Engineer: A tyrosine on a helix, with lysines just beyond it, marks this site on 2-C-methyl-D-erythritol 2,4-cyclodiphosphate synthase from Mycoplasmoides gallisepticum. The mutations are all in an 82-residue minibinder.

Target: MNIRIGQGFDSHKLKTKKNSRVFLGGIPVRTDQQLIANSDGDVVLHALSDAVLGCGSFGDIGMYFDENDLSNKGLDSKTILNYCLKLIKKLKLEFVNIDLTIFAQDIRIDPIRFEIKSSLMKLTGCNSVNVKAKSYEEPKNEIACSCVVLMNTNK

Starting binder: DPPISSLDRWKAGALLMLAAQSDDPDEIDEEDWAILASFFKNIKSPRAKRRAARLIRKLARLAIRELPAQKKLIAAVDEFEQ

Folding the sequences together gives this model.
């Protein structure tokens, strides 16, 4: 049996803009906060992708992937995740579980927690997904996600 | 000739790491072989290019299918190693 653990993290600053939205785990969330990012800025999918790369010892997205170069391929966070999953499958690794925490002050996670979990289950095929939410100790114009993934070889 | 994109460079690096870590990886497809070909063409350092060539040959030896882009890449690797 080969057990692999991976860890991922992503964060983006926010600014106030009424009638905006952010993507979390592929789920559009209405908010009066706008991400300061050149991409969809989905911290959940990005942290998950980082964690998956970690399970395969592929480094992190930042080693190879320039966010400013996304315009060359029209890449979104789902596209990045799907390629990471393609790579990990070639190593014969399968998910055991996914555990993640979303850090947000002015974006409420509780109403959408189940949708995020369900979206990640569909995207990954993993049946054991846990979504946690935490507030910052002090007010912060930022959203972040920390993700841990466990995988094995199915032996 | 346009330079290889950052995304394609990332994909190529990941494919070479796959070859380095496994003696039984699932087969890669025609698109992935084409990405490796573009990457190989763009390597400047002869030492890095020899290292890439070894991993590319490993992937080709482990492949059941012989895809068109794979054949072209192996020919380019053969020429480089002459």
């Amino acid at each position: 049996m080969n057990i692999r653990i991976g860890q991922g993290f992503d964060s983006h600053k926010l600014k106030t803009k009424k009638n905006s939205r952010v993507f979390l785990g592929g789920i559009p969330v209405r908010t009066d906060q706008q991400l300061i990012a050149n991409s969809d800025g989905d911290v959940v999918l990005h942290a998950l992708s980082d964690a998956v790369l970690g399970c395969g010892s592929f480094g992190d997205i930042g080693m190879y992937f320039d966010e400013n170069d996304l315009s060359n391929k029209g890449l979104d966070s789902k596209t990045i995740l799907n390629y990471c999953l393609k790579l990990i499958k070639k190593l014969k690794l399968e998910f055991v579980n996914i555990d993640l925490t979303i850090f947000a002050q002015d974006i409420r996670i509780d109403p959408i927690r189940f949708e995020i979990k369900s979206s990640l289950m569909k995207l990954t095929g993993c049946n054991s997904v846990n979504v946690k939410a935490k507030s910052y100790e002090e007010p912060k114009n930022e959203i972040a996600c920390s993700c841990v993934v466990l995988m094995n070889t199915n032996k | 000739d346009p330079p290889i994109s950052s995304l394609d460079r990332w994909k190529a690096g990941a494919l070479l790491m796959l070859a380095a870590q496994s003696d039984d990886p699932d087969e890669i497809d025609e698109e992935d072989w084409a990405i490796l070909a573009s990457f190989f063409k763009n390597i400047k350092s002869p030492r890095a290019k020899r290292r890439a060539a070894r991993l590319i040959r490993k992937l080709a030896r482990l492949a059941i299918r012989e895809l068109p882009a794979q054949k072209k890449l192996i020919a380019a690797v053969d020429e480089f190693e002459q």

Analyst: Every structure and outcome here is predicted by a model, not measured. Each trial is built on and compared with the incumbent, the best design so far. The starting binder has no reliable placement on the target.

Engineer: What comes of leucine 7 to phenylalanine with tryptophan 10 to isoleucine, in helix 1?

Analyst: The pair scores about level with the start and is not kept. Neither design docks convincingly, so there are no contacts to compare.

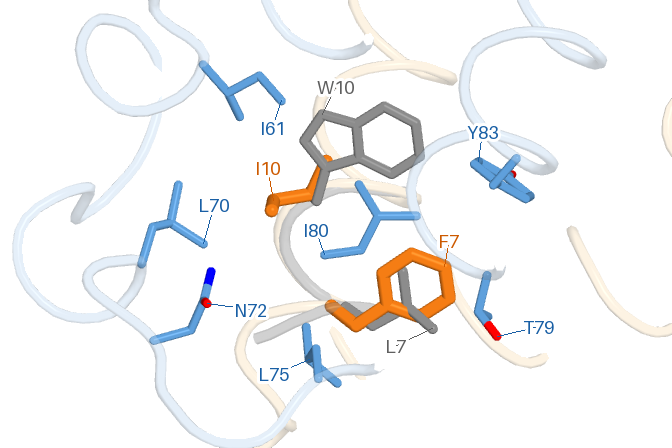
Leucine 7 to phenylalanine and tryptophan 10 to isoleucine, with old side chains gray, new ones orange, and target residues including Ile61, Leu75 and Tyr83 blue. Only one of the repeated predictions is pictured each time, with dashes for its possible hydrogen bonds; the text counts only contacts that most of the models share.

Engineer: And aspartate 8 to tyrosine in that helix, with proline 25 to aspartate in the following loop?

Analyst: The modelled interaction gets weaker. The placement stays uncertain, and neither mutation can be singled out.

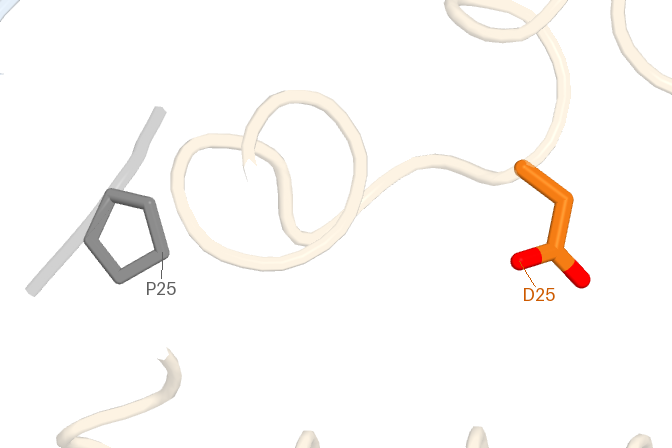
Proline 25 to aspartate, with no target residue close enough to draw.

Engineer: What about leucine 7 to alanine?

Analyst: It scores below the start. Alanine offers less hydrophobic surface, but no dependable structure shows whether that is why.

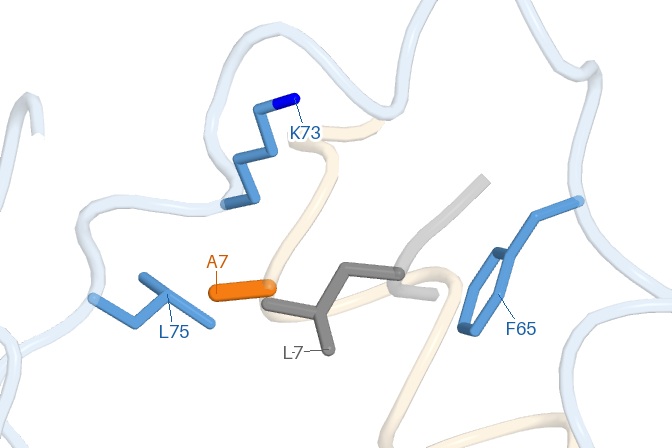
Leucine 7 to alanine, with target Phe65, Lys73 and Leu75.

Engineer: Tryptophan 10 to valine?

Analyst: That is predicted to be damaging. A large aromatic ring gives way to a small branched group, though the docking is too uncertain to identify a lost contact.

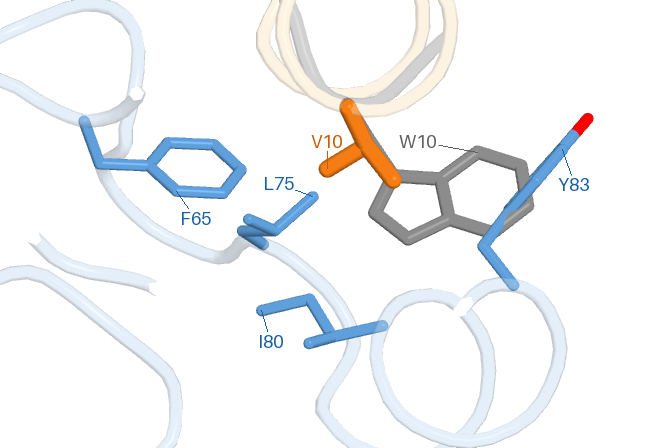
Tryptophan 10 to valine, with target Phe65, Leu75, Ile80 and Tyr83.

Engineer: How does aspartate 26 to valine fare, in the loop after helix 1?

Analyst: The modelled interaction gets far stronger, and this becomes the incumbent. The binder now has a well-defined placement, although Val26 only grazes target Lys90. So faint a contact hardly explains the gain; removing the aspartate may instead change the shape the loop prefers.

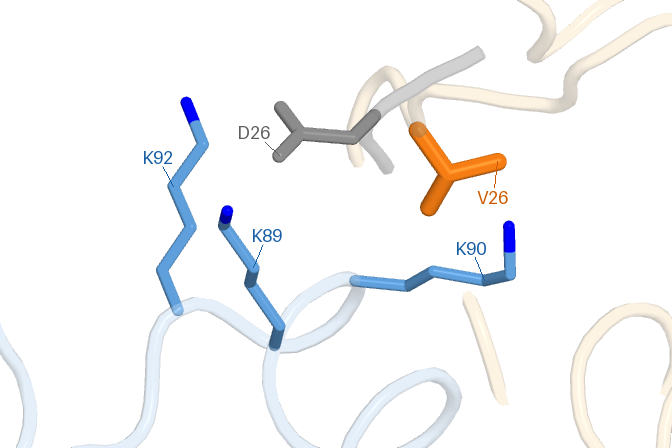
Aspartate 26 to valine, with target Lys89, Lys90 and Lys92.

Engineer: From there, tryptophan 10 to valine with methionine 17 to isoleucine, both in helix 1?

Analyst: This trial scores far below the incumbent and loses the defined placement. Binder Trp10 ordinarily nestles among target Leu53, Tyr64, Phe65, Tyr83 and Cys84 and hydrogen-bonds to the Ile61 backbone. Binder Met17 lies against target Phe58, Met63 and Tyr64. Valine probably cannot fill the tryptophan's pocket, though isoleucine may share the blame.

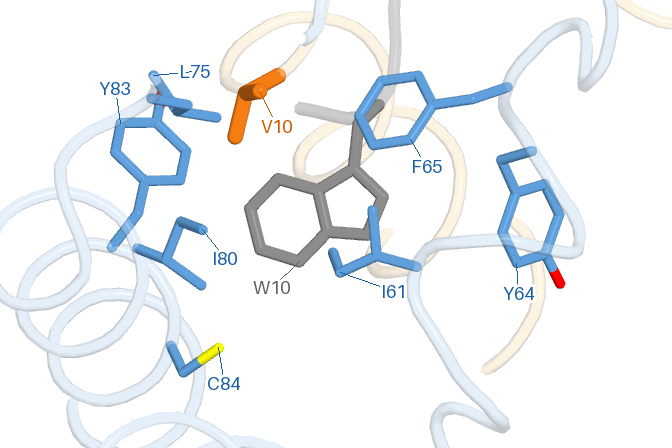
Tryptophan 10 to valine, with target residues including Ile61, Tyr64, Phe65 and Tyr83.

Engineer: What does lysine 11 to tryptophan do, one position along?

Analyst: The modelled interaction gets weaker. Lysine rests on target Tyr83, while tryptophan also reaches target Lys86, Leu87 and Lys90. However, binder Trp10 loses its hydrogen bond and its contact with target Leu53, so the added ring may unsettle its neighbor.

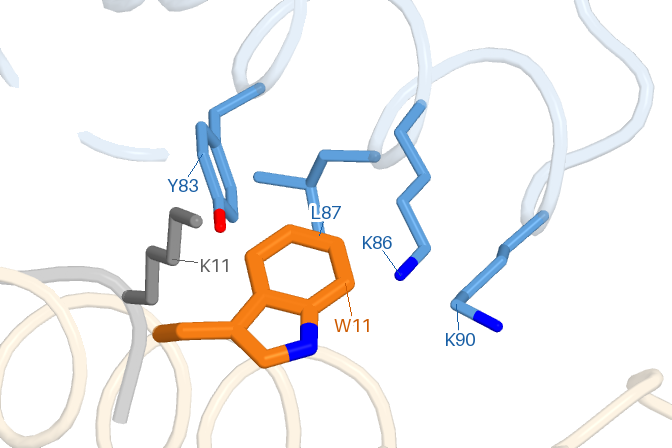
Lysine 11 to tryptophan, with target Tyr83, Lys86, Leu87 and Lys90.

Engineer: And glutamate 27 to aspartate, in the loop?

Analyst: It is predicted to be tolerated, leaving the incumbent in place. Either residue hydrogen-bonds to target Lys90 through its own backbone, so side-chain length probably matters little. The salt bridge from binder Arg9 to target Asp69 disappears without evident cost.

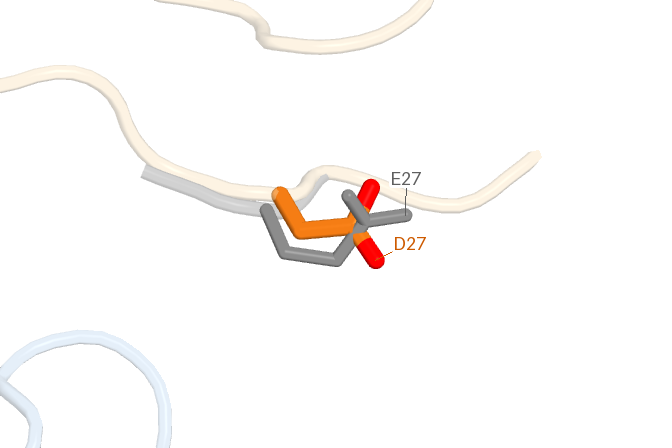
Glutamate 27 to aspartate, with no target residue near enough to show.

Engineer: Lysine 11 to valine?

Analyst: That scores far below the incumbent. Valine scarcely reaches target Tyr83, against which lysine can lay its long hydrocarbon stem. Binder Ser6 and Arg9 also lose their polar links to target Asp69, and binder Trp10 its hydrogen bond. Reach seems to matter in this arrangement.

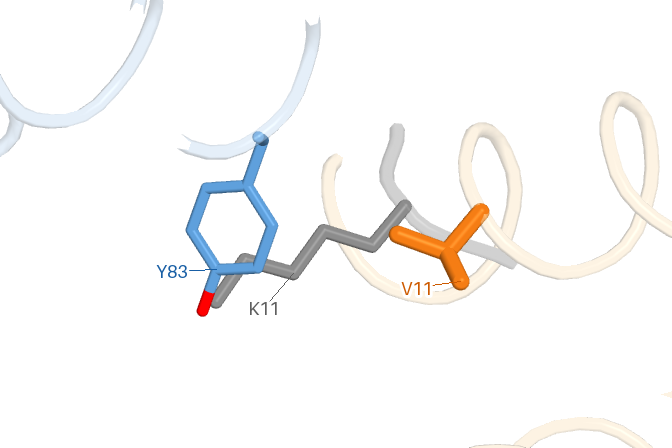
Lysine 11 to valine, with target Tyr83.

Engineer: Suppose glutamate 27 to aspartate comes with isoleucine 28 to histidine, next door in the loop?

Analyst: The combination is predicted to be damaging. Histidine keeps isoleucine's contact with target Lys90 and adds a hydrogen bond, but binder Trp10 loses its own hydrogen bond and parts from target Phe65. Since the aspartate alone is tolerated, histidine is the likelier cause.

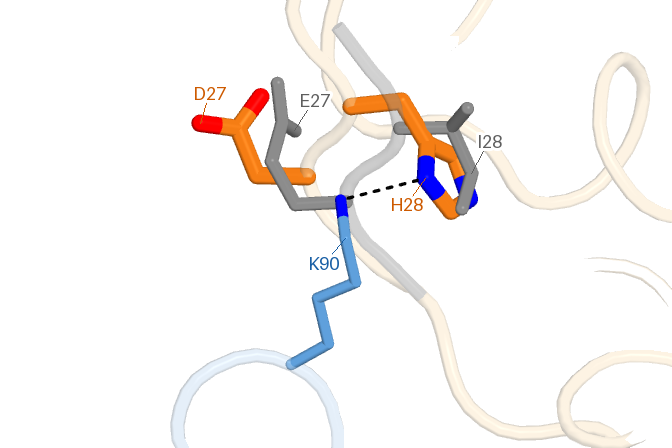
Isoleucine 28 to histidine and glutamate 27 to aspartate, with target Lys90.

Engineer: What about alanine 14 to glycine, in helix 1?

Analyst: The modelled interaction gets slightly weaker. Alanine's methyl group sits against target Leu87, whereas glycine only brushes that residue and target Phe58. Lost packing and a more flexible helix could both contribute.

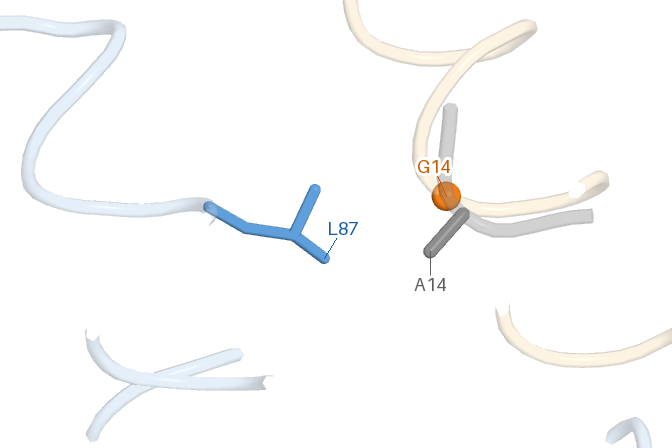
Alanine 14 to glycine, with target Leu87.

Engineer: Leucine 7 to methionine together with tryptophan 10 to valine?

Analyst: This is predicted to be very damaging, and no reliable docking remains. Binder Leu7 only skims target Phe65, Leu75 and Thr79, so taking the tryptophan from its pocket is the more plausible cause, though the trial does not separate them.

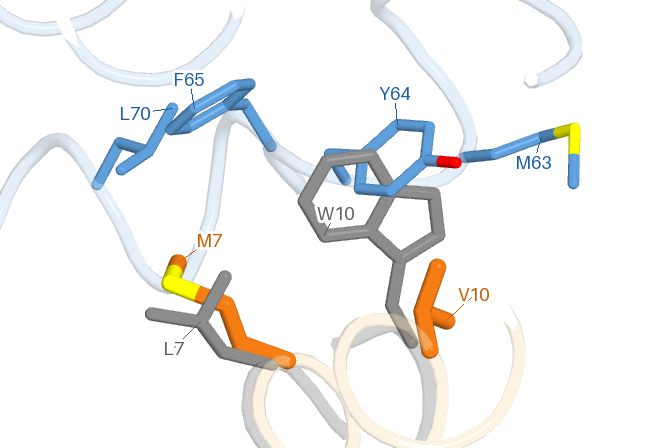
Leucine 7 to methionine and tryptophan 10 to valine, with target Met63, Tyr64, Phe65 and Leu70.

Engineer: And tryptophan 10 to isoleucine, with aspartate 32 to isoleucine in helix 2?

Analyst: The pair scores far below the incumbent, with no settled placement. In the incumbent, Asp32 hydrogen-bonds to target Tyr83 and forms salt bridges with target Lys86 and Lys90. Isoleucine can do neither, and the tryptophan ring goes too, so either loss could be responsible.

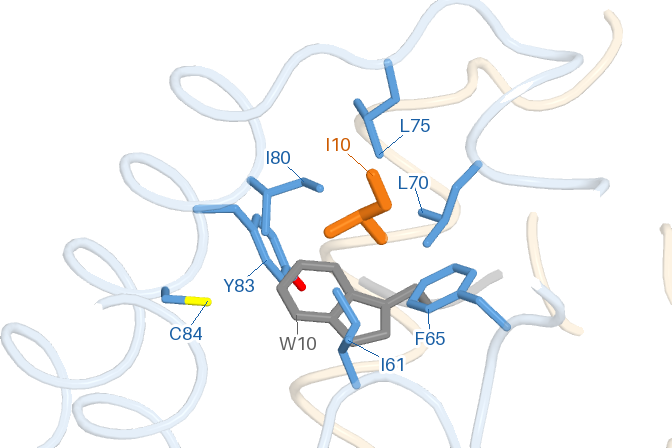
Tryptophan 10 to isoleucine, with target residues including Ile61, Phe65, Ile80 and Tyr83.

Engineer: How does methionine 17 to alanine compare?

Analyst: It scores below the incumbent. Methionine spans target Phe58, Met63 and Tyr64, while alanine just grazes Phe58. With the binder seated this way, the smaller side chain probably leaves that hydrophobic patch poorly covered.

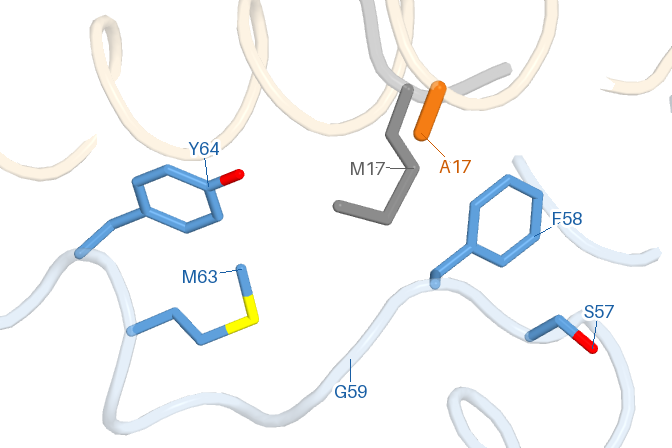
Methionine 17 to alanine, with target residues including Phe58, Met63 and Tyr64.

Engineer: Glycine 13 to valine in helix 1, with aspartate 29 to tyrosine in the loop?

Analyst: The modelled interaction gets much weaker, and the placement becomes uncertain. Binder Gly13 lightly meets target Tyr64, so valine may crowd that ring. The loop mutation also removes the acid that pairs with target Lys86.

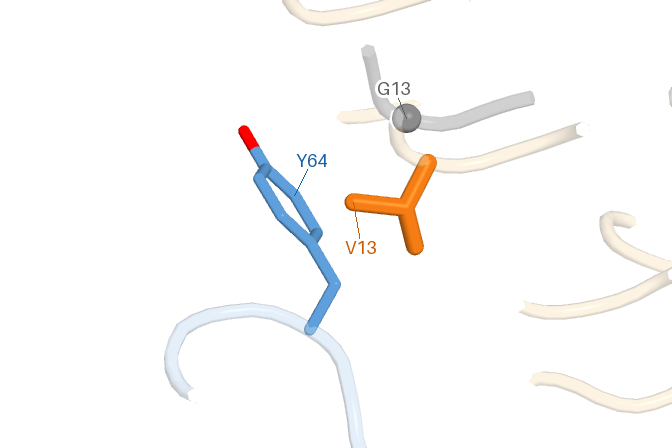
Glycine 13 to valine, with target Tyr64.

Engineer: What of glycine 13 to phenylalanine, with aspartate 24 to tryptophan in the loop?

Analyst: Together they are predicted to be severely damaging, and the binder no longer docks convincingly. Again bulk arrives beside target Tyr64 while a salt bridge goes, here to target Lys155. The two effects cannot be told apart.

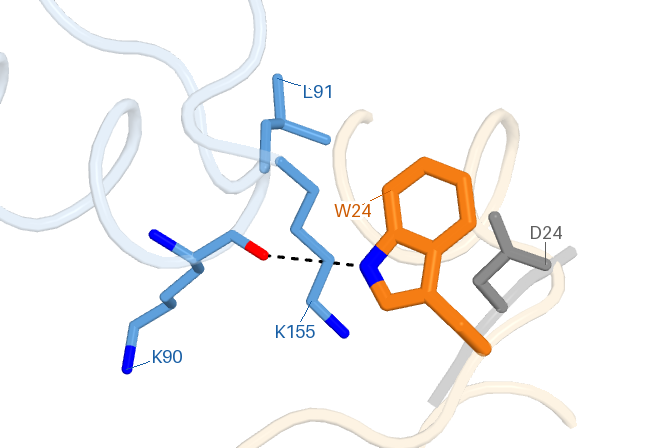
Aspartate 24 to tryptophan, with target Lys90, Leu91 and Lys155.

Engineer: And aspartate 32 to glutamate, with alanine 48 to phenylalanine in helix 3?

Analyst: This scores above the incumbent, and both mutations carry forward. Glutamate keeps the hydrogen bond to target Tyr83 and the salt bridges to target Lys86 and Lys90, and its longer chain now leans on the tyrosine. Binder Glu31 loses its bridge to that same Lys86. Neither residue at binder position 48 touches the target consistently, so glutamate offers the visible explanation, but its effect is not isolated.

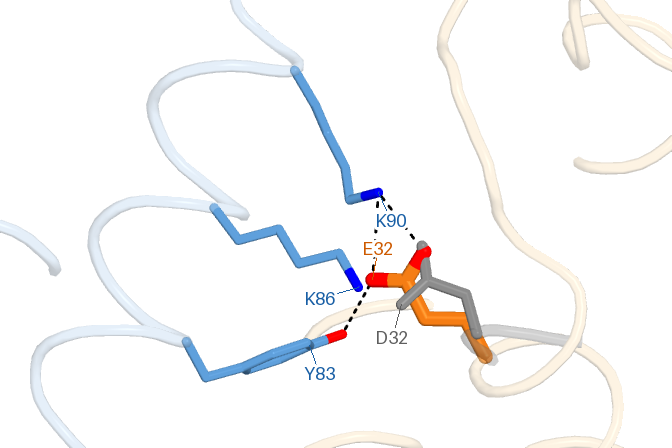
Aspartate 32 to glutamate, with target Tyr83, Lys86 and Lys90.

Engineer: What about aspartate 1 to asparagine, at the binder's tip, with methionine 17 to alanine?

Analyst: The pair is predicted to be advantageous and gives the new incumbent. Position 1 has no lasting target contact before or after. The binder shifts, and alanine meets target Phe58 and Tyr64, as methionine does before the change. Binder Leu7, Arg9 and Trp10 gain packing against target Thr79, Asp69 and Leu75 respectively, while the tryptophan leaves Tyr64. Alanine alone scores below the earlier incumbent, so its fit here may depend on the intervening mutations or on the asparagine.

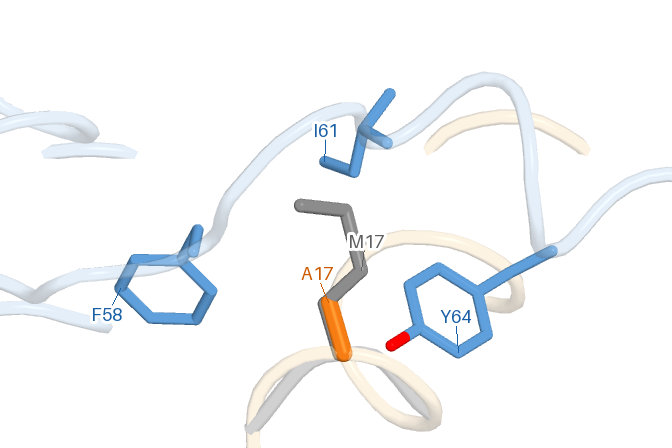
Methionine 17 to alanine, with target Phe58, Ile61 and Tyr64.

Engineer: How does lysine 11 to valine fare on this incumbent?

Analyst: The modelled interaction is essentially unchanged, and lysine stays. Valine now rests against target Tyr83 just as lysine does. The shifted binder may bring the shorter side chain within reach, which would explain why the earlier heavy penalty is absent.

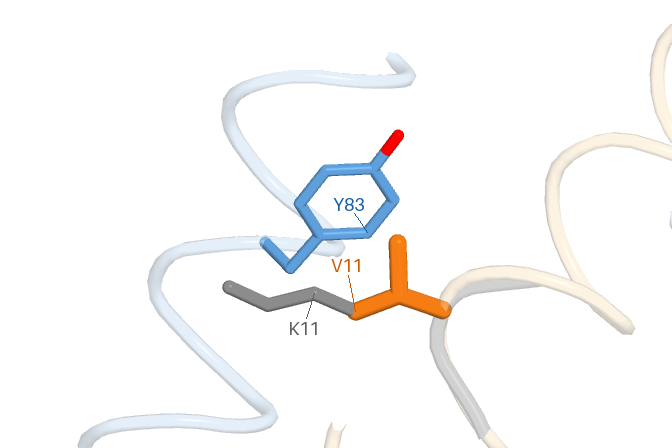
Lysine 11 to valine, shown with target Tyr83.

Engineer: Which design comes out best overall?

Analyst: The one carrying aspartate 1 to asparagine, methionine 17 to alanine, aspartate 26 to valine, aspartate 32 to glutamate and alanine 48 to phenylalanine. It scores far above the start and has a confidently predicted interface.

Final binder: NPPISSLDRWKAGALLALAAQSDDPVEIDEEEWAILASFFKNIKSPRFKRRAARLIRKLARLAIRELPAQKKLIAAVDEFEQ

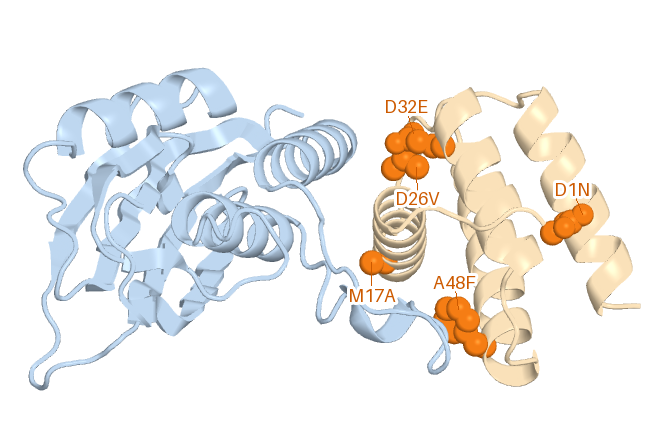
The whole final complex, with the target pale blue, the binder pale orange, and side chains that differ from the start as orange spheres.

Engineer: So what does this target want from a binder?

Analyst: The predictions favor tryptophan at binder position 10, finally seated among target Leu53, Ile61, Leu75, Ile80, Tyr83 and Cys84. They also favor acids facing the target's lysines: binder Asp29 pairs with target Lys86, and binder Glu32 engages target Tyr83, Lys86 and Lys90. In the binder's loop, valine is strongly preferred to aspartate at 26 despite making little contact.

Nonpolar side chains cover the target's other aromatic rings. Binder Leu16, Ala17, Ala20, Phe48 and Leu55 gather around target Tyr64, with Phe48 also reaching target Phe65, while binder Ala17 and Leu18 meet target Phe58. The suitable size at binder positions 11 and 17 appears to depend on how the helix sits, although lysine at 11 serves in both arrangements.

The predictions argue against small branched residues at binder position 10, tryptophan at 11 and, mildly, glycine at 14. On the less certain evidence of paired mutations, they also disfavor bulk at 13, histidine at 28, and hydrophobic replacements for the acids at 24, 29 and 32.